Nanobody design against Pucciniales LSm3

The target was the U6 snRNA-associated Sm-like protein LSm3 from Pucciniales. Its site lay mostly on beta strands, where hydrophobic side chains were bordered by arginines and acidic residues.

Target sequence: MADLSGDGVEEPFDLIRLSLSERVLIKLRGDRVLNGTLHAYDGHMNMVLSDVIETITVVEPAANPDDEPIIRTVKRNCEMLFVRGDGVVLVAPPART

Starting nanobody (VHH, 124 residues): EVQLVESGGGLVQPGGSLRLSCAASGFTGSIDAMGWFRQAPGQEREFVALIFWSSGSTDYSDSAKGRFTISRDNAKNTVYLQMNSLKPEDTGVYFCAAALGRPRARADYDEPYWGQGTQVTVSS

Here is the predicted structure of the unmutated complex.
Amino acid sequence: MADLSGDGVEEPFDLIRLSLSERVLIKLRGDRVLNGTLHAYDGHMNMVLSDVIETITVVEPAANPDDEPIIRTVKRNCEMLFVRGDGVVLVAPPART
Amino acid sequence: EVQLVESGGGLVQPGGSLRLSCAASGFTGSIDAMGWFRQAPGQEREFVALIFWSSGSTDYSDSAKGRFTISRDNAKNTVYLQMNSLKPEDTGVYFCAAALGRPRARADYDEPYWGQGTQVTVSS
């Protein structure tokens, strides 16, 4: 378990630390969401995830310009990703019931 | 082209030690992180340890804590895994993983490069 107490403590990093070895949702810029198991993080919110499902929402113009844009959802599986902290909009635990 | 060269695996008795190393070359960006995963026969690849390159921050799986130590040598672009107090359940193929900045890498994440793996066998 990494020790992060040497620099100032922030409440978002407390949530990330508690999510180690757990599934997390990470919202990135550009309507992309990652769902994966968090294995590692650092003080810059860089993170390493495994068993990642990436969901990307793409808006495409319709063939007829008078029609509503086409909204598509693309899902992609990755065994492991290194997530750069400067692209992270939100980190959340998965919903619990 | 990117190469990850692993070494240090082998056959060892329970309670013994091994030191794995993995040298990265052929990349044009920087190293963001390097680490180790392992896979026993019939099982999925599992996380063992990782070090973030610039900060030196480390993280370990529960099974590795207290027995394994990850370290790096920045000058050699090499990561090490010191494995002590080895147990038969540590047997498996240990894969080096590297998150390397690519010339065309996406801004928000990197997919890792993987080594070919090095066999660790702990026989009781």

All complexes were modeled, and the binding outcomes drawn from them were predictions, not measurements. Residues are numbered sequentially along each chain, not by an antibody scheme. Each step mutated the incumbent, the best design so far, beginning with the starting nanobody.

Step 1 made S57F+D108E, following which the binder was predicted to bind about as strongly as before. In CDR2, Ser57 had grazed target Asp42, whereas phenylalanine lay against Tyr41 and Asp42. In CDR3, the longer Glu108 reached target Leu28 and kept the Arg32 salt bridge and the backbone hydrogen bond with Arg84, but lost the bridge to Arg29. Gains and losses may have canceled.

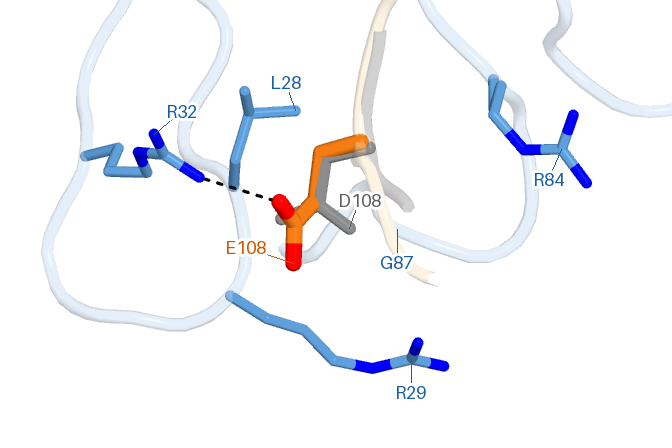
D108E beside target Leu28, Arg29, Arg32 and Arg84, with the old side chain gray, the new one orange and target residues blue. Throughout, dashed lines are the polar contacts of just the one model drawn; the text goes by what most predictions agree on, which may be fewer bonds.

Step 2, the F52R variant, bound worse in the prediction. The ring of CDR2 Phe52 had covered target Ala40, Tyr41, Asp42, Asn46, Val48 and Phe82. Arginine formed a salt bridge with Asp42 and a hydrogen bond to the Tyr41 backbone, while binder Asp59 lost its own bond to that backbone. The new polar contacts apparently could not replace the ring's broad packing.

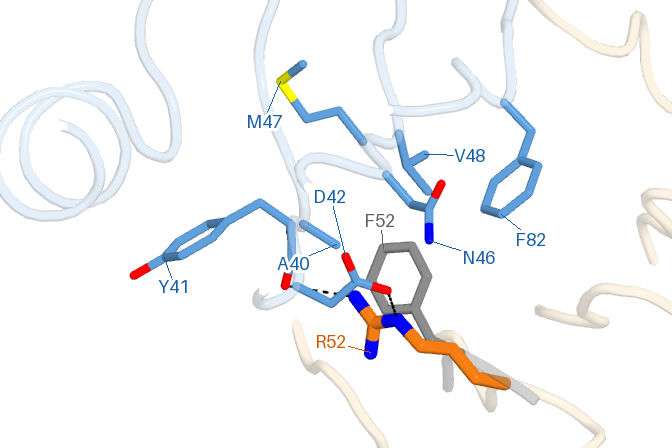
F52R among target Ala40, Tyr41, Asp42, Asn46, Val48 and Phe82.

Step 3 assessed A107S, and the binder was predicted to perform like the incumbent. This CDR3 position bonded to target Arg84 through its backbone, which either residue could supply. Binder Tyr109 gained a hydrogen bond to target Arg32, without evident benefit.

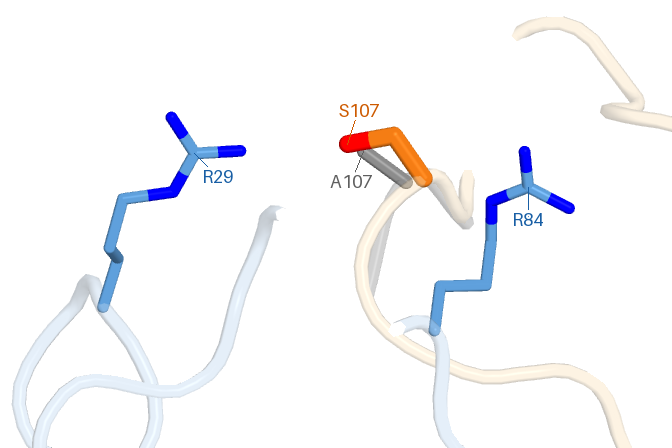
A107S near target Arg29 and Arg84.

Step 4 swapped in E111W, and the binder ended up far weaker in the model. CDR3 Glu111 had formed a salt bridge with target Arg76 and rested against Leu81. The variant could not be placed reliably, so its contacts were unknown; either the lost charge or the bulky indole could have been responsible.

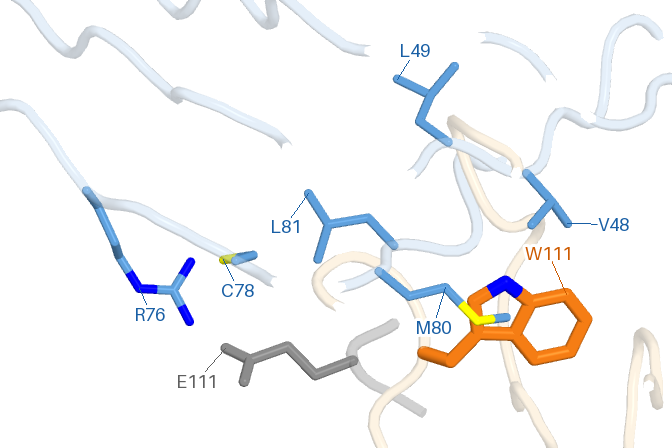
E111W laid onto the earlier design's pose, near target Arg76, Cys78, Met80 and Leu81.

Step 5 benchmarked D110G against the incumbent, and it ranked about equally for predicted binding. Glycine preserved this CDR3 position's main-chain hydrogen bond with target Phe82, suggesting that the side chain mattered little. Nearby, binder Tyr109 gained packing against target Arg32 and Leu34, while the loop lost polar contacts to Arg32, Arg76 and Arg84.

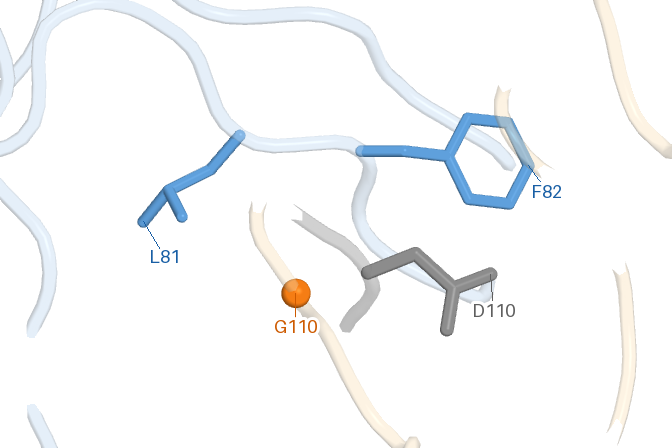
D110G beside target Leu81 and Phe82.

Following D108E+E111W in step 6, the binder was predicted to bind far more weakly. The original CDR3 acids had paired with target Arg29, Arg32 and Arg76, and no dependable pose emerged for the variant. Tryptophan was the likely cause, since it had done similar damage alone and D108E had been tolerated in step 1.

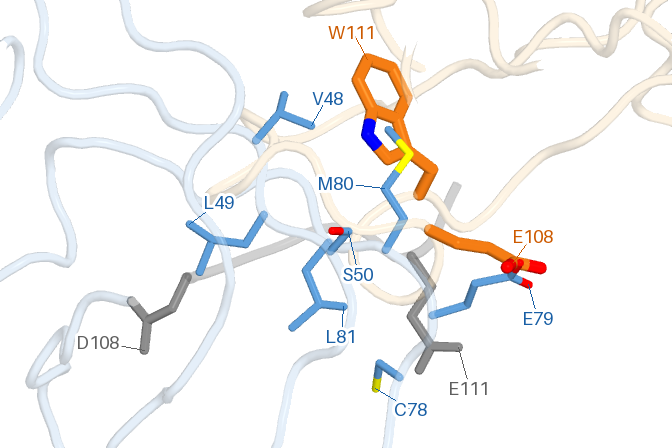
D108E+E111W laid onto the earlier design's pose, near target Val48, Cys78, Met80 and Leu81.

Step 7 gave the F52V+Y109W variant, whose computed binding was far worse. CDR3 Tyr109 had nestled against target Leu28, Leu81 and Val83 and hydrogen-bonded to Glu54 and Arg76. The variant's placement was uncertain. Shrinking binder Phe52 may have removed packing, and enlarging Tyr109 may have caused crowding, but the effects could not be separated.

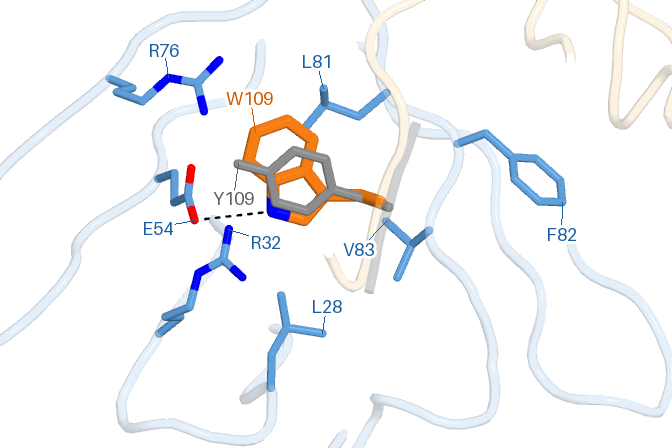
Y109W among target Leu28, Glu54, Arg76, Leu81 and Val83.

Step 8 assessed D108I+E111R, which matched the incumbent in predicted binding. Binder Ile108 traded the salt bridges to target Arg29 and Arg32 for packing against Leu28, Arg29 and Gly87, keeping the backbone bond with Arg84. Binder Arg111 lost the bridge to target Arg76 and only brushed Cys78, Met80 and Leu81. These bridges thus seemed replaceable, and the trouble with Trp111 was more plausibly its rigid bulk.

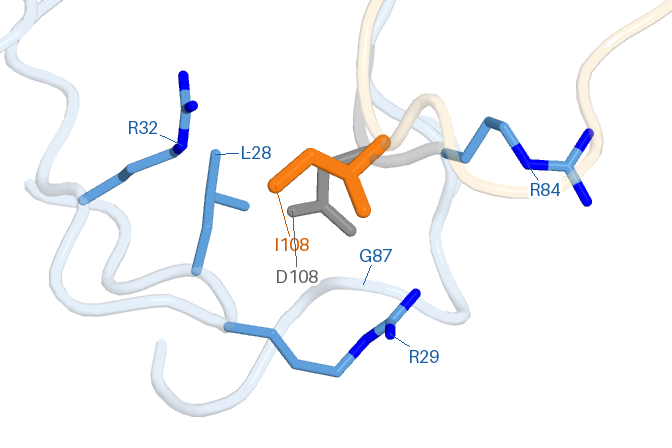
D108I beside target Leu28, Arg29, Arg32, Arg84 and Gly87.

With F52H+P112M swapped in at step 9, modeled binding ended up much like the incumbent's. Binder His52 retained most of the ring packing and bonded to the target Tyr41 backbone, but no longer reached Val48 or Phe82. In CDR3, Pro112 had touched only target Met80; methionine added Val48, Leu81 and a backbone hydrogen bond with Met80. A loss at one position could have masked a gain at the other.

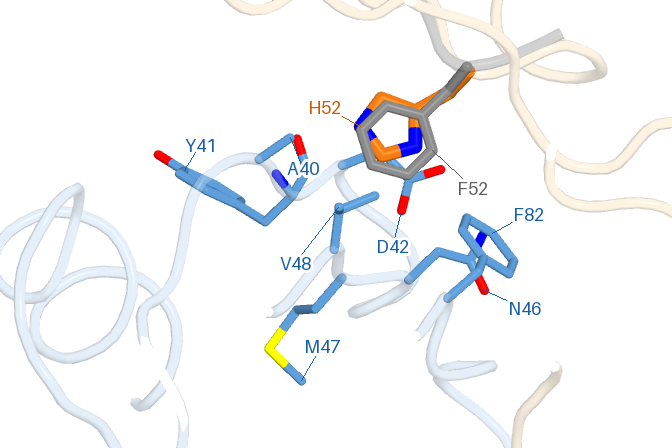
F52H among target Ala40, Tyr41, Asp42, Asn46, Val48 and Phe82.

Benchmarked against the incumbent in step 10, T58F ranked about equally in the prediction. Neither threonine nor phenylalanine made lasting contact with the target from this CDR2 position, so the added ring apparently had nothing to engage.

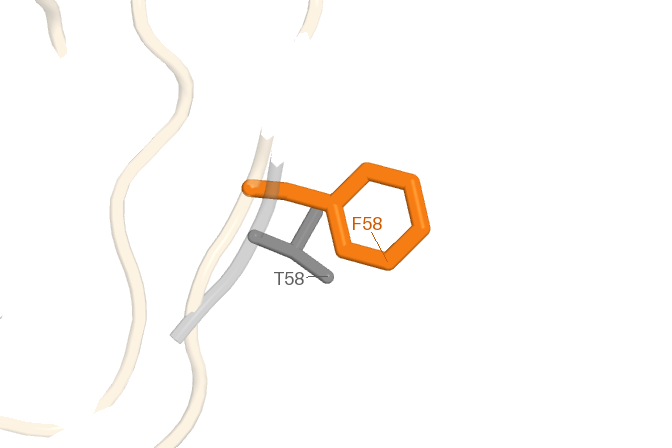
T58F, with no target residue close enough to be drawn.

Following D32E+A105S in step 11, the binder was predicted to bind more strongly, and it became the incumbent. In CDR1, Glu32 kept aspartate's contact with target Phe82 and its salt bridge with Arg84. In CDR3, where Ala105 had made no consistent contact, serine hydrogen-bonded to target Arg84, as did the backbone of binder Arg106. Fuller engagement of Arg84 may explain the gain, though neither mutation was tested alone. Both were carried forward.

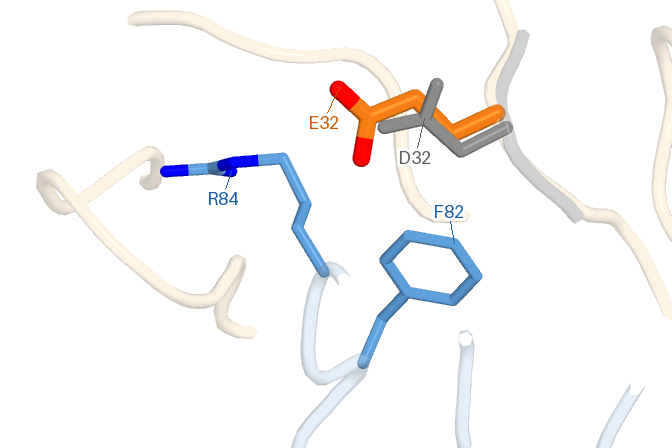
D32E beside target Phe82 and Arg84.

Step 12 put E111W on the new incumbent, and this variant was predicted to bind far worse. It removed the glutamate that met target Arg76 and Leu81 and again gave no trustworthy pose, consistent with a poor fit for the indole.

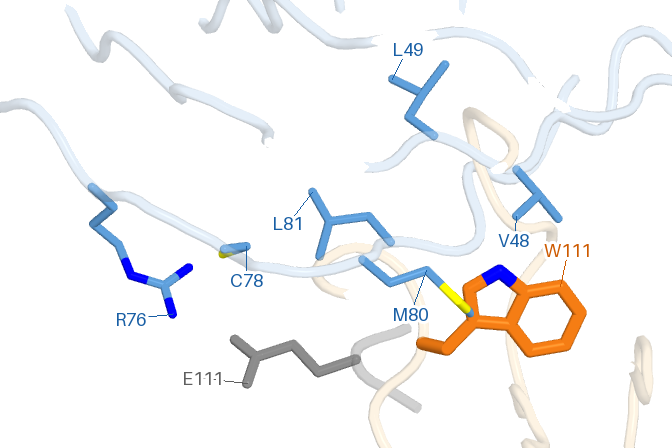
E111W laid onto the earlier design's pose, near target Val48, Arg76, Met80 and Leu81.

Step 13 assessed F52Y, and the binder fell far short of the incumbent in predicted binding. Only a hydroxyl was added to the ring that had lain against target Ala40, Tyr41 and Asp42, yet the complex could no longer be modeled with confidence. As the smaller, polar histidine had been tolerated in step 9, lack of room at the ring's tip was a plausible reason.

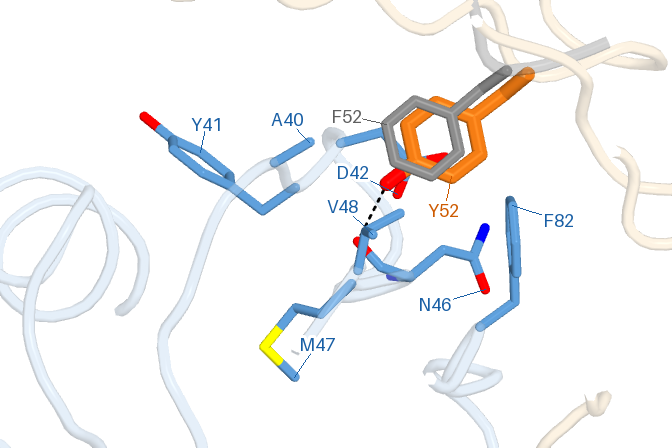
F52Y among target Ala40, Tyr41, Asp42, Asn46, Val48 and Phe82.

Step 14 swapped in S57T, leaving expected binding about level with the incumbent's. The CDR2 serine had skimmed target Tyr41 and Asp42, and threonine sat more firmly against Asp42. As with phenylalanine earlier, extra contact here seemed to count for little.

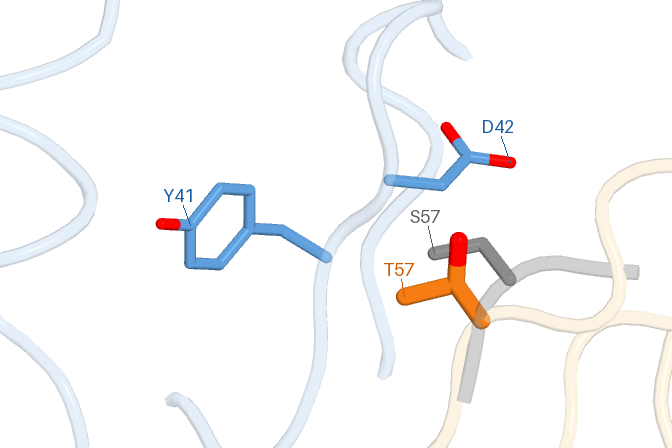
S57T beside target Tyr41 and Asp42.

Step 15 benchmarked P112M against the incumbent, and it ranked higher for predicted binding. Where proline had met only target Met80, methionine spread across Val48, Met80, Leu81 and Phe82. It also made a main-chain hydrogen bond with Met80, plausibly through the amide hydrogen that proline lacks. Both features probably helped, and the variant became the incumbent. F52H may therefore have offset this gain in step 9, although the background also differed.

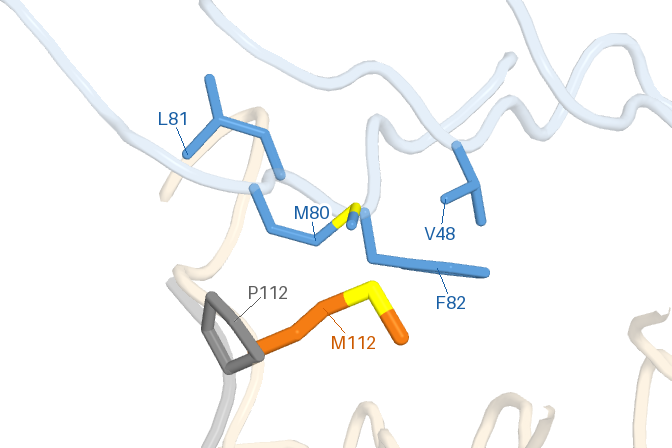
P112M beside target Val48, Met80, Leu81 and Phe82.

Following E32W+Y109F in step 16, the binder was predicted to bind more weakly. Binder Trp32 lay against target Phe82 and Arg84 but could not form the salt bridge. Binder Phe109 kept most of tyrosine's packing but, lacking the hydroxyl, lost the hydrogen bonds to target Glu54 and Arg76. Salt bridges from binder Asp108 to target Arg32 and binder Asp110 to target Arg84 also disappeared. The polar losses probably mattered, but neither mutation could be singled out.

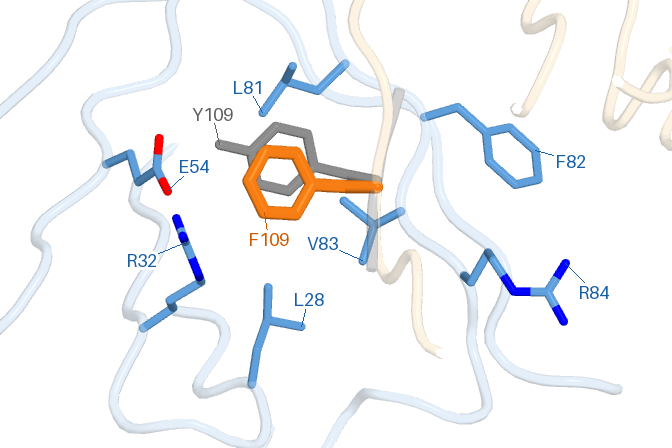
Y109F among target Leu28, Glu54, Leu81 and Val83.

Step 17 applied A107S to this incumbent, and the variant bound about the same in the model. As in step 3, the backbone hydrogen bond to target Arg84 persisted and the hydroxyl found no partner on the target.

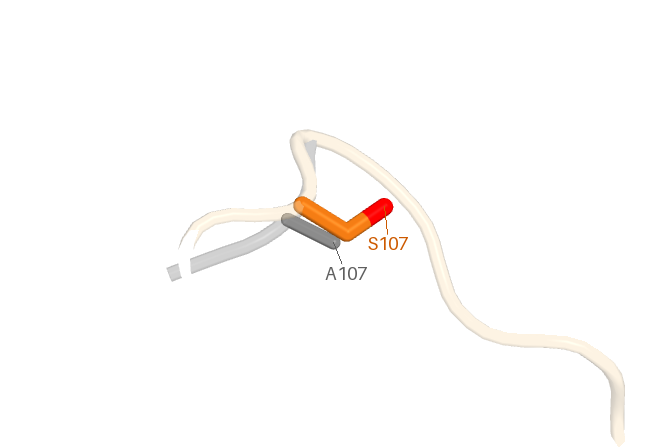
A107S, with no target residue near enough to be shown.

Step 18 assessed S55G+G101P, which was predicted to perform like the incumbent. CDR2 Ser55 and CDR3 Gly101 had made only glancing contact with target Asp42 and Arg84, respectively, and their replacements made no steady contact. A backbone bond to Arg84 shifted from binder Ala107 to Arg106, and binder Asp108 lost its bridge to target Arg29, at no apparent cost.

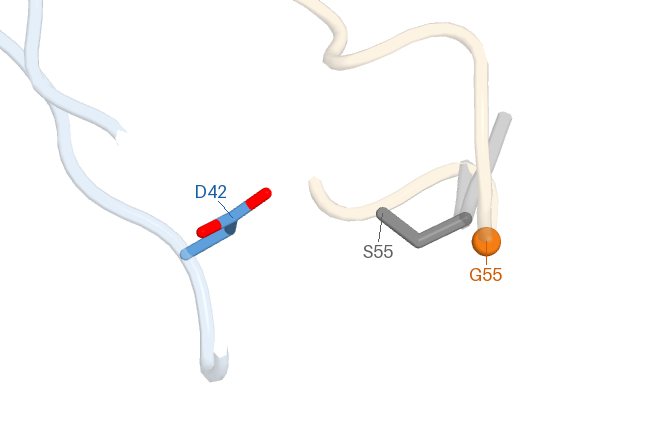
S55G near target Asp42.

Step 19 swapped in F52R+A107S, and predicted binding ended up far weaker. Binder Arg52 again exchanged broad ring packing for a salt bridge with target Asp42, while binder Ser107 scarcely reached target Arg84. Binder Leu50 and Asp59 came off target Ala40, and binder Arg45 lost its bridge to target Glu79. The earlier single mutations pointed to F52R as the main cause.

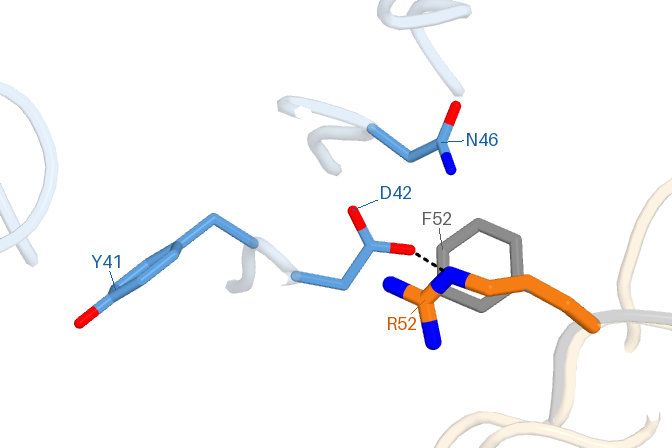
F52R near target Tyr41, Asp42 and Asn46, with the old binder laid onto the new pose.

The best design was the incumbent from step 15, carrying D32E+A105S+P112M. Its predicted binding was far better than the start's, and its interface was modeled with moderate confidence.

Final sequence: EVQLVESGGGLVQPGGSLRLSCAASGFTGSIEAMGWFRQAPGQEREFVALIFWSSGSTDYSDSAKGRFTISRDNAKNTVYLQMNSLKPEDTGVYFCAAALGRPRSRADYDEMYWGQGTQVTVSS

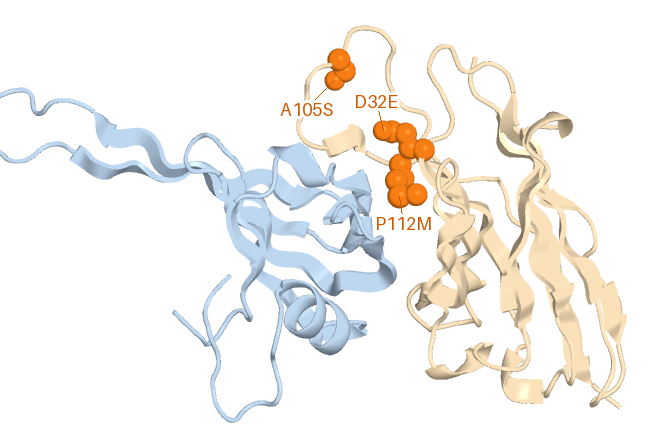
The whole final complex, with the target pale blue, the binder pale orange and the side chains of D32E+A105S+P112M as orange spheres.

The predictions favored a binder whose CDR3 backbone bonded to target Met80, Phe82 and Arg84, with a flexible hydrophobic methionine at binder position 112 and the framework rings Phe37 and Trp114 against target Met80. They favored phenylalanine at binder position 52, covering the patch around target Ala40, and tyrosine at binder position 109, combining packing with hydrogen bonds, although that tyrosine was never changed alone. Near target Arg84 they preferred the binder pair Glu32 and Ser105, though the serine's hydrogen bond was not among the final contacts. Binder positions 55, 57, 58, 101, 107, 108 and 110 tolerated the substitutions tried, without benefit. The predictions argued against arginine or tyrosine at binder position 52, tryptophan at 111, and the pairs F52V+Y109W and E32W+Y109F.